Side-chain changes in a minibinder against an Oenococcus ABC transporter ATPase

The target was the ATPase component of an ABC-type multidrug transport system from Oenococcus, possibly a single domain of it. All structures here were computer models, and the binding effects were predicted from them rather than measured.

Target sequence: MAYLSLKEINKSYGSKVAFHHQDFSFSKNEIVFFVGKNGVGKTTLMEIIVGLNQIDEGEIILDKRELKVPYDLSSREKFSFLPTEDQLIDFLTARENLSYFAEIYRIKKYQDKIGDLIKDYQFSDQEGKLIKGYSKGMKRRLSLALIDLINSPIIVLDEPSLGLDIYNVNFLRKKLPEYRSEGKLVIVTSHDLLLCQRLADRVYLFSDNKIIEYQTGEIDKIERGILDSYETNSY

Starting binder: MTLRELVREMHDQVAASFLATGFLQSFPGMFTEMMERAKARGLDNDESDLLPEVRALFKEFMDEFIAERRRR

A model of the two together, with the target as the first chain:
Amino acid sequence: MAYLSLKEINKSYGSKVAFHHQDFSFSKNEIVFFVGKNGVGKTTLMEIIVGLNQIDEGEIILDKRELKVPYDLSSREKFSFLPTEDQLIDFLTARENLSYFAEIYRIKKYQDKIGDLIKDYQFSDQEGKLIKGYSKGMKRRLSLALIDLINSPIIVLDEPSLGLDIYNVNFLRKKLPEYRSEGKLVIVTSHDLLLCQRLADRVYLFSDNKIIEYQTGEIDKIERGILDSYETNSY
Amino acid sequence: MTLRELVREMHDQVAASFLATGFLQSFPGMFTEMMERAKARGLDNDESDLLPEVRALFKEFMDEFIAERRRR
Repeated sequence: MAYLSLKEINKSYGSKVAFHHQDFSFSKNEIVFFVGKNGVGKTTLMEIIVGLNQIDEGEIILDKRELKVPYDLSSREKFSFLPTEDQLIDFLTARENLSYFAEIYRIKKYQDKIGDLIKDYQFSDQEGKLIKGYSKGMKRRLSLALIDLINSPIIVLDEPSLGLDIYNVNFLRKKLPEYRSEGKLVIVTSHDLLLCQRLADRVYLFSDNKIIEYQTGEIDKIERGILDSYETNSY
Repeated sequence: MTLRELVREMHDQVAASFLATGFLQSFPGMFTEMMERAKARGLDNDESDLLPEVRALFKEFMDEFIAERRRR
């Protein structure tokens, strides 16, 4: 049974059509990947889902309730969004970032929780170091610590493995199944088919003129579909 | 424009993002952008000289923002 549904959505930017009567459905305890080349609507869809962008037509339904932009507070609290660029205050420390986010999101009794996050995400030896000095992988781990701190039931990650070394990709590979086991819905964009094969329960393949849903066991069809989307010639 | 005013402006962008969307979003390279704006205004001190004051001012403004939200 769908927990989050997008029904017959339409979205255009001038003459460029991003979606035309398109449907998506998502369940709790599920990892769903959006794959495909850049510029075919993946980021637009993620922004629509989290309420940062409007649809032109259609419905967004969360837990049997229609959502309209701007989302109300109770609806916003259901989503955590990690865009391609980490959204950290780079002249502050990890603890300072976590503390300010906790205060603003009104997380109760967060001090012990932050202490645990610092330890679990491997920042214990980084006390006093500003985020501006972090590697991309360290910033991504801290961004995931923020997601844990906020603890939303829907987690939306835009290219979360882009530019990461193998240690930090492996961190991500362990974390996403944990979210799924906790009852969360996880939505991920990626160009990494190995990550998709390892983690996804379902895949939406985005191309210039269509979006096709696949099950995780259909990796060969997904790979073929991606290659076809890049070709300029008919075969 | 003073350093205090510059830091206020940057803080207000972060706060406005949260008020509009419900997500705290900074912009990539926030410190770099701040230093570029500082140079354009004749505040051409080295990063290490400005950084402690930038941190202190930003924290002051964030604490004000948090306090205001609690009163509502």

The starting design had 72 residues in three helices. The loop after its first helix lay across the target's Val50, Leu52, Phe79 and Phe81 and reached the backbone of target Gln87 and Leu88. Its second and third helices gathered around target Phe91, and the third continued along target Glu96, Tyr100, Glu103 and Ile104. Each candidate was built on, and compared with, the best design so far, called the template.

1. Once Arg55Leu was made, the binder was predicted to grip the target far more loosely than the template did. In the third helix, Arg55 had formed a salt bridge with target Glu96, hydrogen-bonded to the backbone of Phe91 and rested against Phe91 and Leu130. Leucine kept only the packing with Phe91. The site probably needed both arginine's reach and its charged tip.

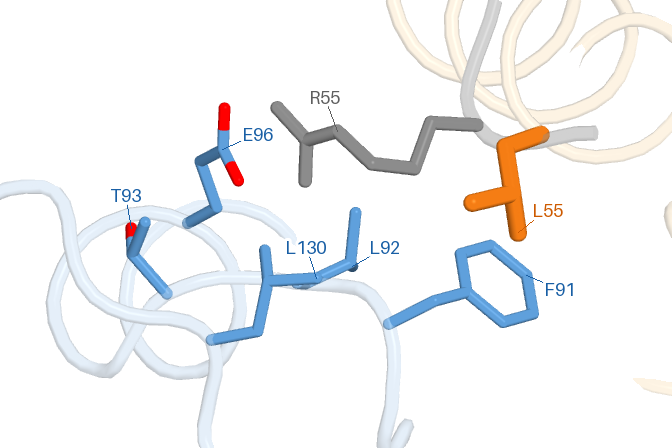
Arg55Leu near target Phe91, Glu96 and Leu130, with the old side chain in gray, the new one in orange and target residues in blue. Each close-up shows one of several predicted models, with close polar atoms joined by dashes; the text goes by what most predictions agree on, which may be fewer bonds.

2. The variant with Phe18Met and Asp63Ser was predicted to bind much less tightly than the template. Phe18, in the first helix, had touched target Ile104 and Tyr105, whereas methionine reached only Ile104. In the third helix, serine lost Asp63's hydrogen bond to target Tyr100. The whole binder also shifted, and the loss could not be assigned to either change alone.

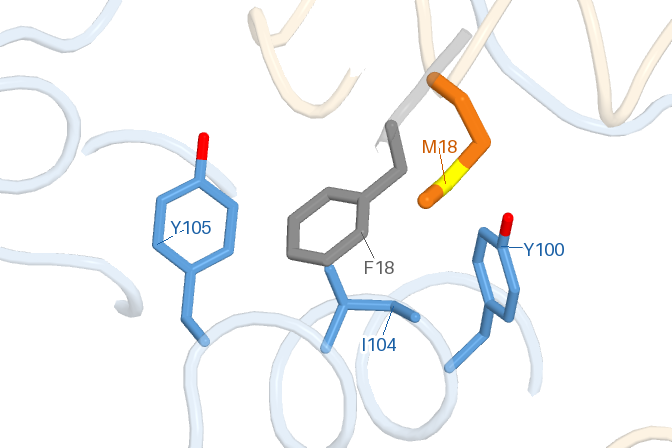
Phe18Met beside target Tyr100, Ile104 and Tyr105.

3. Phe58Asp sent predicted binding sharply down. This third-helix ring had nestled among target Ile89, Phe91 and Leu92, and aspartate retained only Phe91. A short, charged side chain likely covered this greasy patch poorly and paid a price for shedding water there.

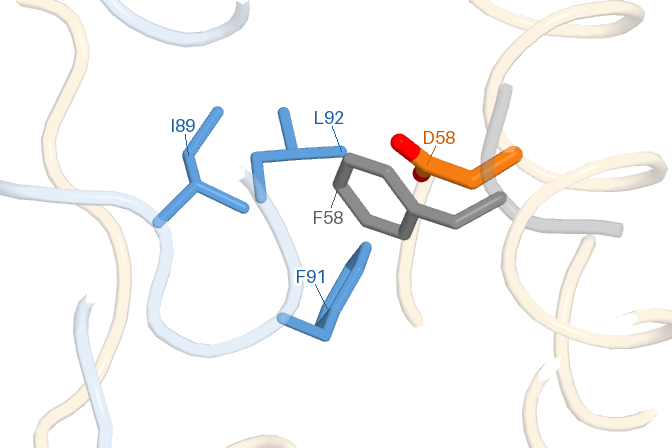
Phe58Asp among target Ile89, Phe91 and Leu92.

4. For the Arg70Lys candidate, predicted binding strength held about steady. Both residues, near the end of the third helix, formed a salt bridge with target Glu103, so either long, positive side chain appeared to serve. The template kept arginine.

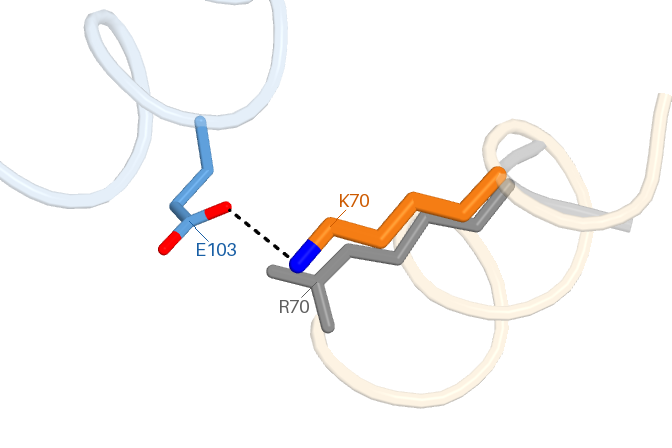
Arg70Lys next to target Glu103.

5. With Ser26Ile in place, the binder was expected to hold the target more tightly. This loop position gave up serine's hydrogen bond to the backbone of target Leu88 but kept its own backbone bond to Gln87. Isoleucine added packing against target Gln87, Leu88, Ile89 and Phe101, and burying that largely nonpolar surface apparently outweighed the lost bond. This candidate became the template.

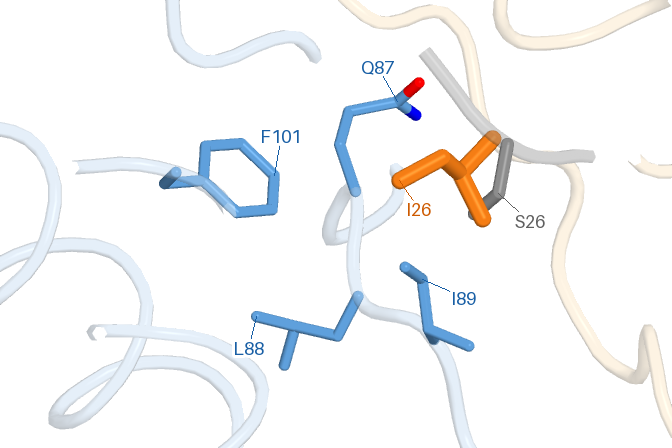
Ser26Ile with target Gln87, Leu88, Ile89 and Phe101.

6. The candidate combining Phe23Leu and Phe65Leu bound far more weakly in the prediction. The loop's Phe23 had sat against target Val50, Leu52, Phe79, Ser80 and Phe81. In a shifted pose, Leu23 left that pocket and met target Ile104 instead, while Leu65 in the third helix lost the contact its predecessor had made with Ile104. Smaller side chains may have anchored the binder less well, though their separate effects were unknown.

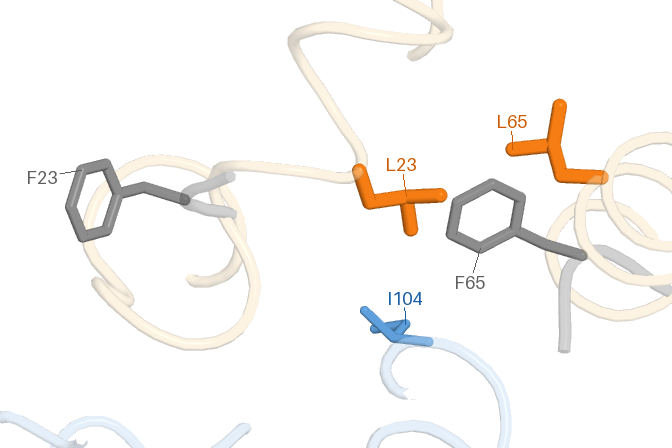
Phe23Leu and Phe65Leu near target Ile104, with the old binder laid onto the new pose.

7. Met30Gln brought predicted binding down relative to the template. Met30, in the second helix, had leaned on target Phe91 and made a backbone hydrogen bond to Asp90. Glutamine held no steady contact, and neighbouring binder Phe31 also lost its bond to target Asp90. The two side chains are similar in length, which suggested that methionine's nonpolar character mattered.

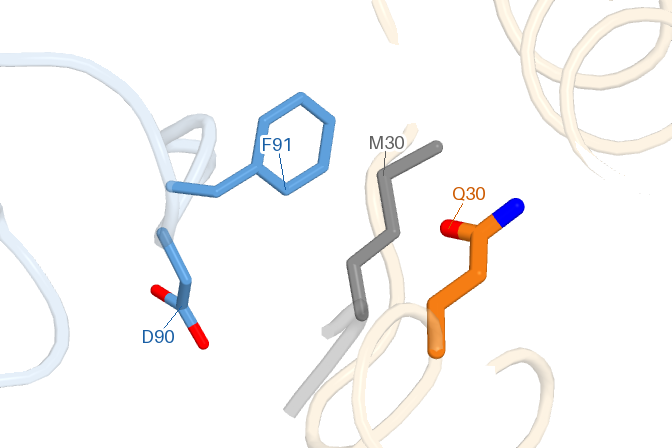
Met30Gln beside target Asp90 and Phe91.

8. For Met62Gln, the computed strength of binding fell. From the third helix, methionine had spanned target Tyr100 and Ile104, but glutamine touched only Tyr100. A polar amide was presumably a poor partner for isoleucine. Binder Met30 also lost its hold on target Asp90 and Phe91, so the effect may have extended beyond the changed site.

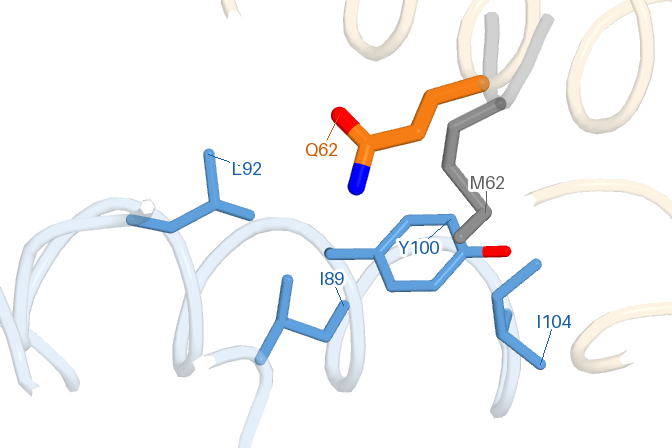
Met62Gln with target Ile89, Leu92, Tyr100 and Ile104.

9. Once Ala20Trp and Ile66Pro were made, the modelled grip was far looser. Ala20, in the first helix, had only grazed target Arg76, and Trp20 made a backbone hydrogen bond to it. Ile66 had contacted target Tyr100, Glu103 and Ile104, of which proline kept only Glu103. Proline lacks the amide hydrogen that a helix relies on, so a disturbed third helix was a plausible cause, but a cost from the bulky tryptophan could not be excluded.

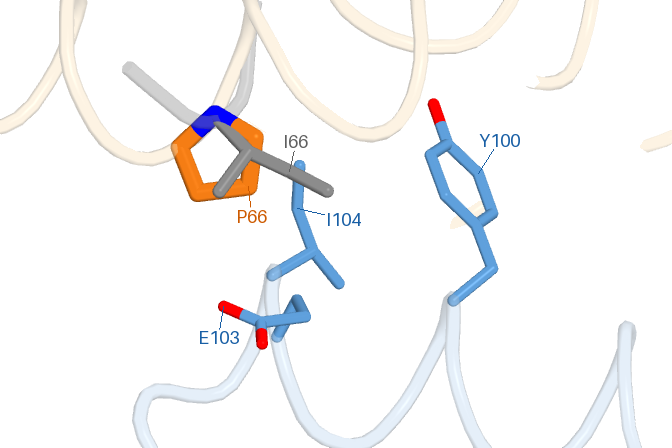
Ile66Pro facing target Tyr100, Glu103 and Ile104.

10. The Arg55Ser and Phe58His variant was predicted to bind much less tightly than the template. Serine preserved the hydrogen bond and packing with target Phe91 but lost Glu96 and Leu130. Histidine touched target Ile89 and no longer Phe91. The two effects were not separated, although both replacements tried at position 55 lost the same salt bridge, and both at position 58 were more polar than phenylalanine.

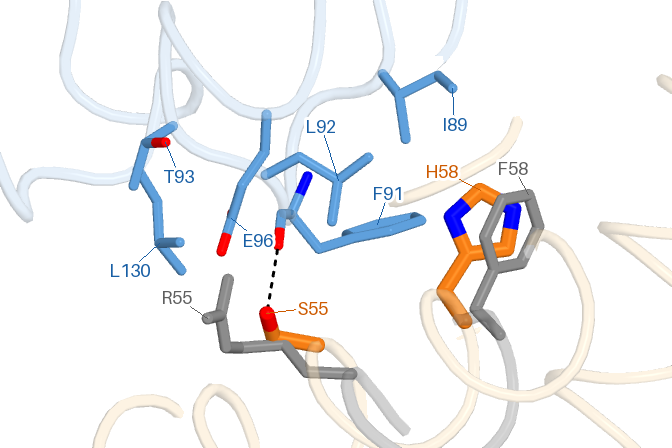
Arg55Ser and Phe58His around target Ile89, Phe91, Glu96 and Leu130.

11. Phe23Tyr together with Asp63Ala left predicted binding roughly flat. Tyrosine added a hydrogen bond to the backbone of target Val50 and still packed with Val50, Leu52 and Phe81, but let go of Phe79 and Ser80. Alanine dropped the hydrogen bond to target Tyr100, which gained one from binder His11. The changes may each have been neutral or may have cancelled out, and neither was carried forward.

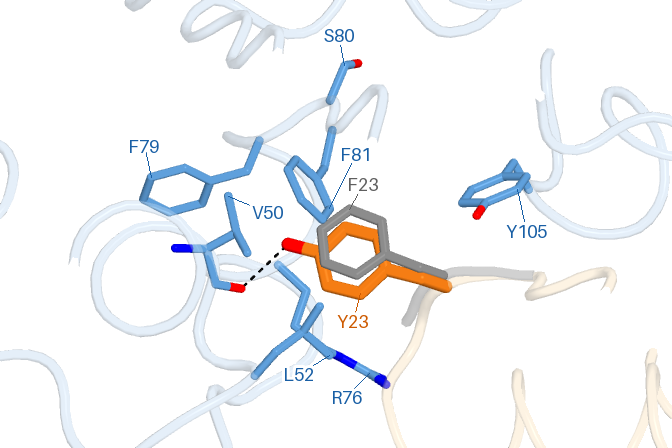
Phe23Tyr among target Val50, Leu52, Arg76, Phe79, Ser80 and Phe81.

12. For the candidate with Ala20Asp and Ile26Asn, predicted binding weakened. Asp20 gained a backbone hydrogen bond to target Arg76. Asn26 kept the backbone bond to target Gln87 but lost all of isoleucine's packing. That fitted the preference for a nonpolar residue seen in candidate 5, though Asp20 might also have contributed.

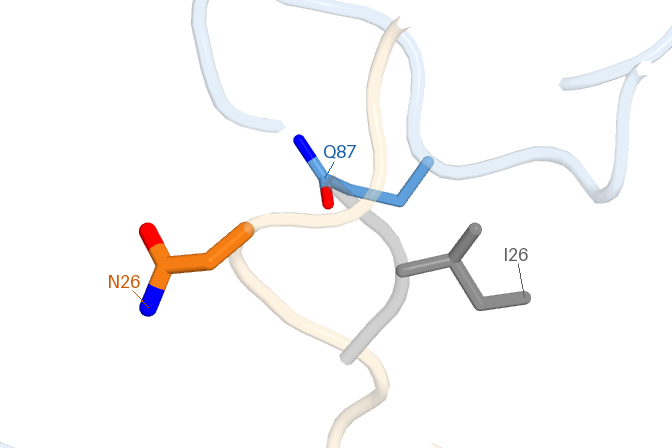
Ile26Asn near target Gln87, with the old binder laid onto the new pose.

13. With Phe23Trp and Gly29Asn, the binder was predicted to grip more tightly than the template. Tryptophan kept every target partner of Phe23, reached Arg76 as well, and hydrogen-bonded to the backbone of Val50. Tyrosine had also made that bond, but with less packing. Loop position 29 merely brushed target Asp90 before and after. The contacts therefore pointed toward the larger ring, although asparagine could have helped by shaping the loop. Both changes entered the template.

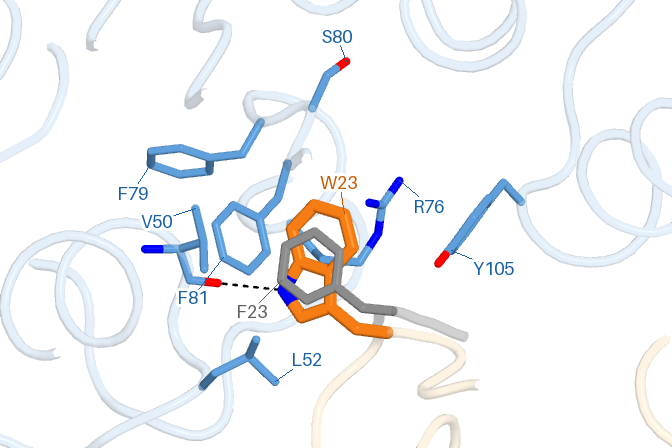
Phe23Trp among target Val50, Leu52, Arg76, Phe79, Ser80 and Phe81.

14. The Met30Gln variant of this new template was predicted to bind less tightly. As in candidate 7, glutamine lost both the packing on target Phe91 and the backbone bond to Asp90, and this time binder Met34 also came away from Phe91. The repeat strengthened the case for a nonpolar side chain here.

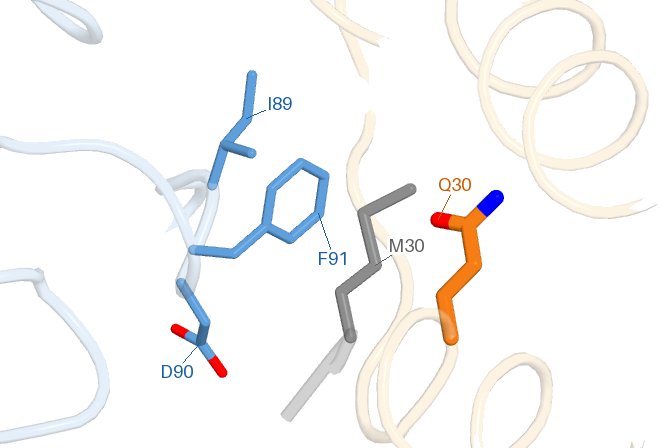
Met30Gln beside target Ile89, Asp90 and Phe91.

15. Arg69Val left predicted binding about level. Late in the third helix, Arg69 had hydrogen-bonded to the backbone of target Ile104 while sitting close to the like-charged Arg106. Valine removed that charge, traded the Ile104 bond for packing and kept a backbone bond to Arg106. Gains and losses may have balanced, and the template stayed as it was.

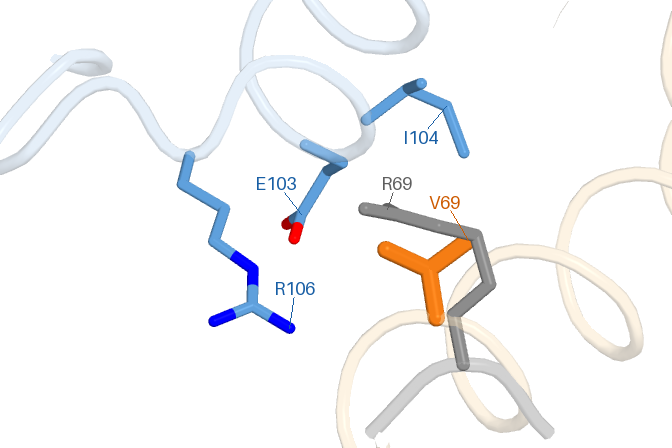
Arg69Val near target Glu103, Ile104 and Arg106.

The best design overall was candidate 13, which carried Phe23Trp, Ser26Ile and Gly29Asn. It was predicted to bind far better than the starting design, with a confidently modelled interface.

Final binder: MTLRELVREMHDQVAASFLATGWLQIFPNMFTEMMERAKARGLDNDESDLLPEVRALFKEFMDEFIAERRRR

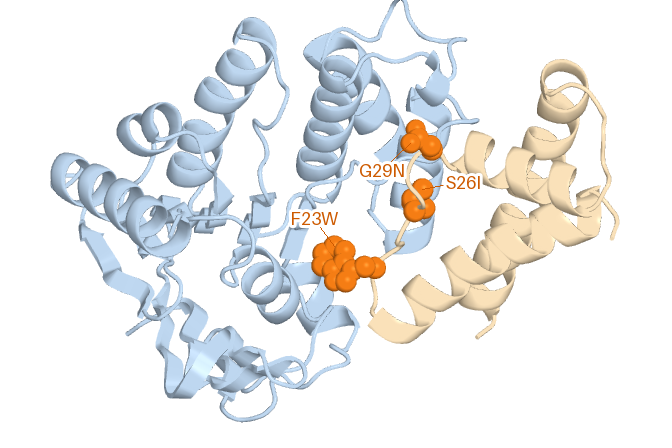
The whole final complex, with the target in pale blue, the binder in pale orange and the side chains that differ from the start as orange spheres.

Against this target, the predictions favored broad nonpolar coverage supported by well-placed charges. In the binder's loop, that meant a large aromatic at 23 for the target's Val50 to Phe81 pocket, with tryptophan the best seen (alongside Asn29), and a hydrophobic residue at 26 against target Leu88 and Ile89. Around target Phe91, they favored Met30, Phe58 and an Arg55 able to reach Glu96. Along target Tyr100 and Ile104 they favored Met62, and probably Phe18, Phe65 and Ile66, which were changed only in pairs. Binder position 70 accepted lysine, 69 accepted valine, and the bond from Asp63 was dispensable in one setting. The changes to avoid were polar side chains on the greasy patches, shortening Arg55 and, with less certainty, smaller replacements for the aromatic anchors or proline within the third helix.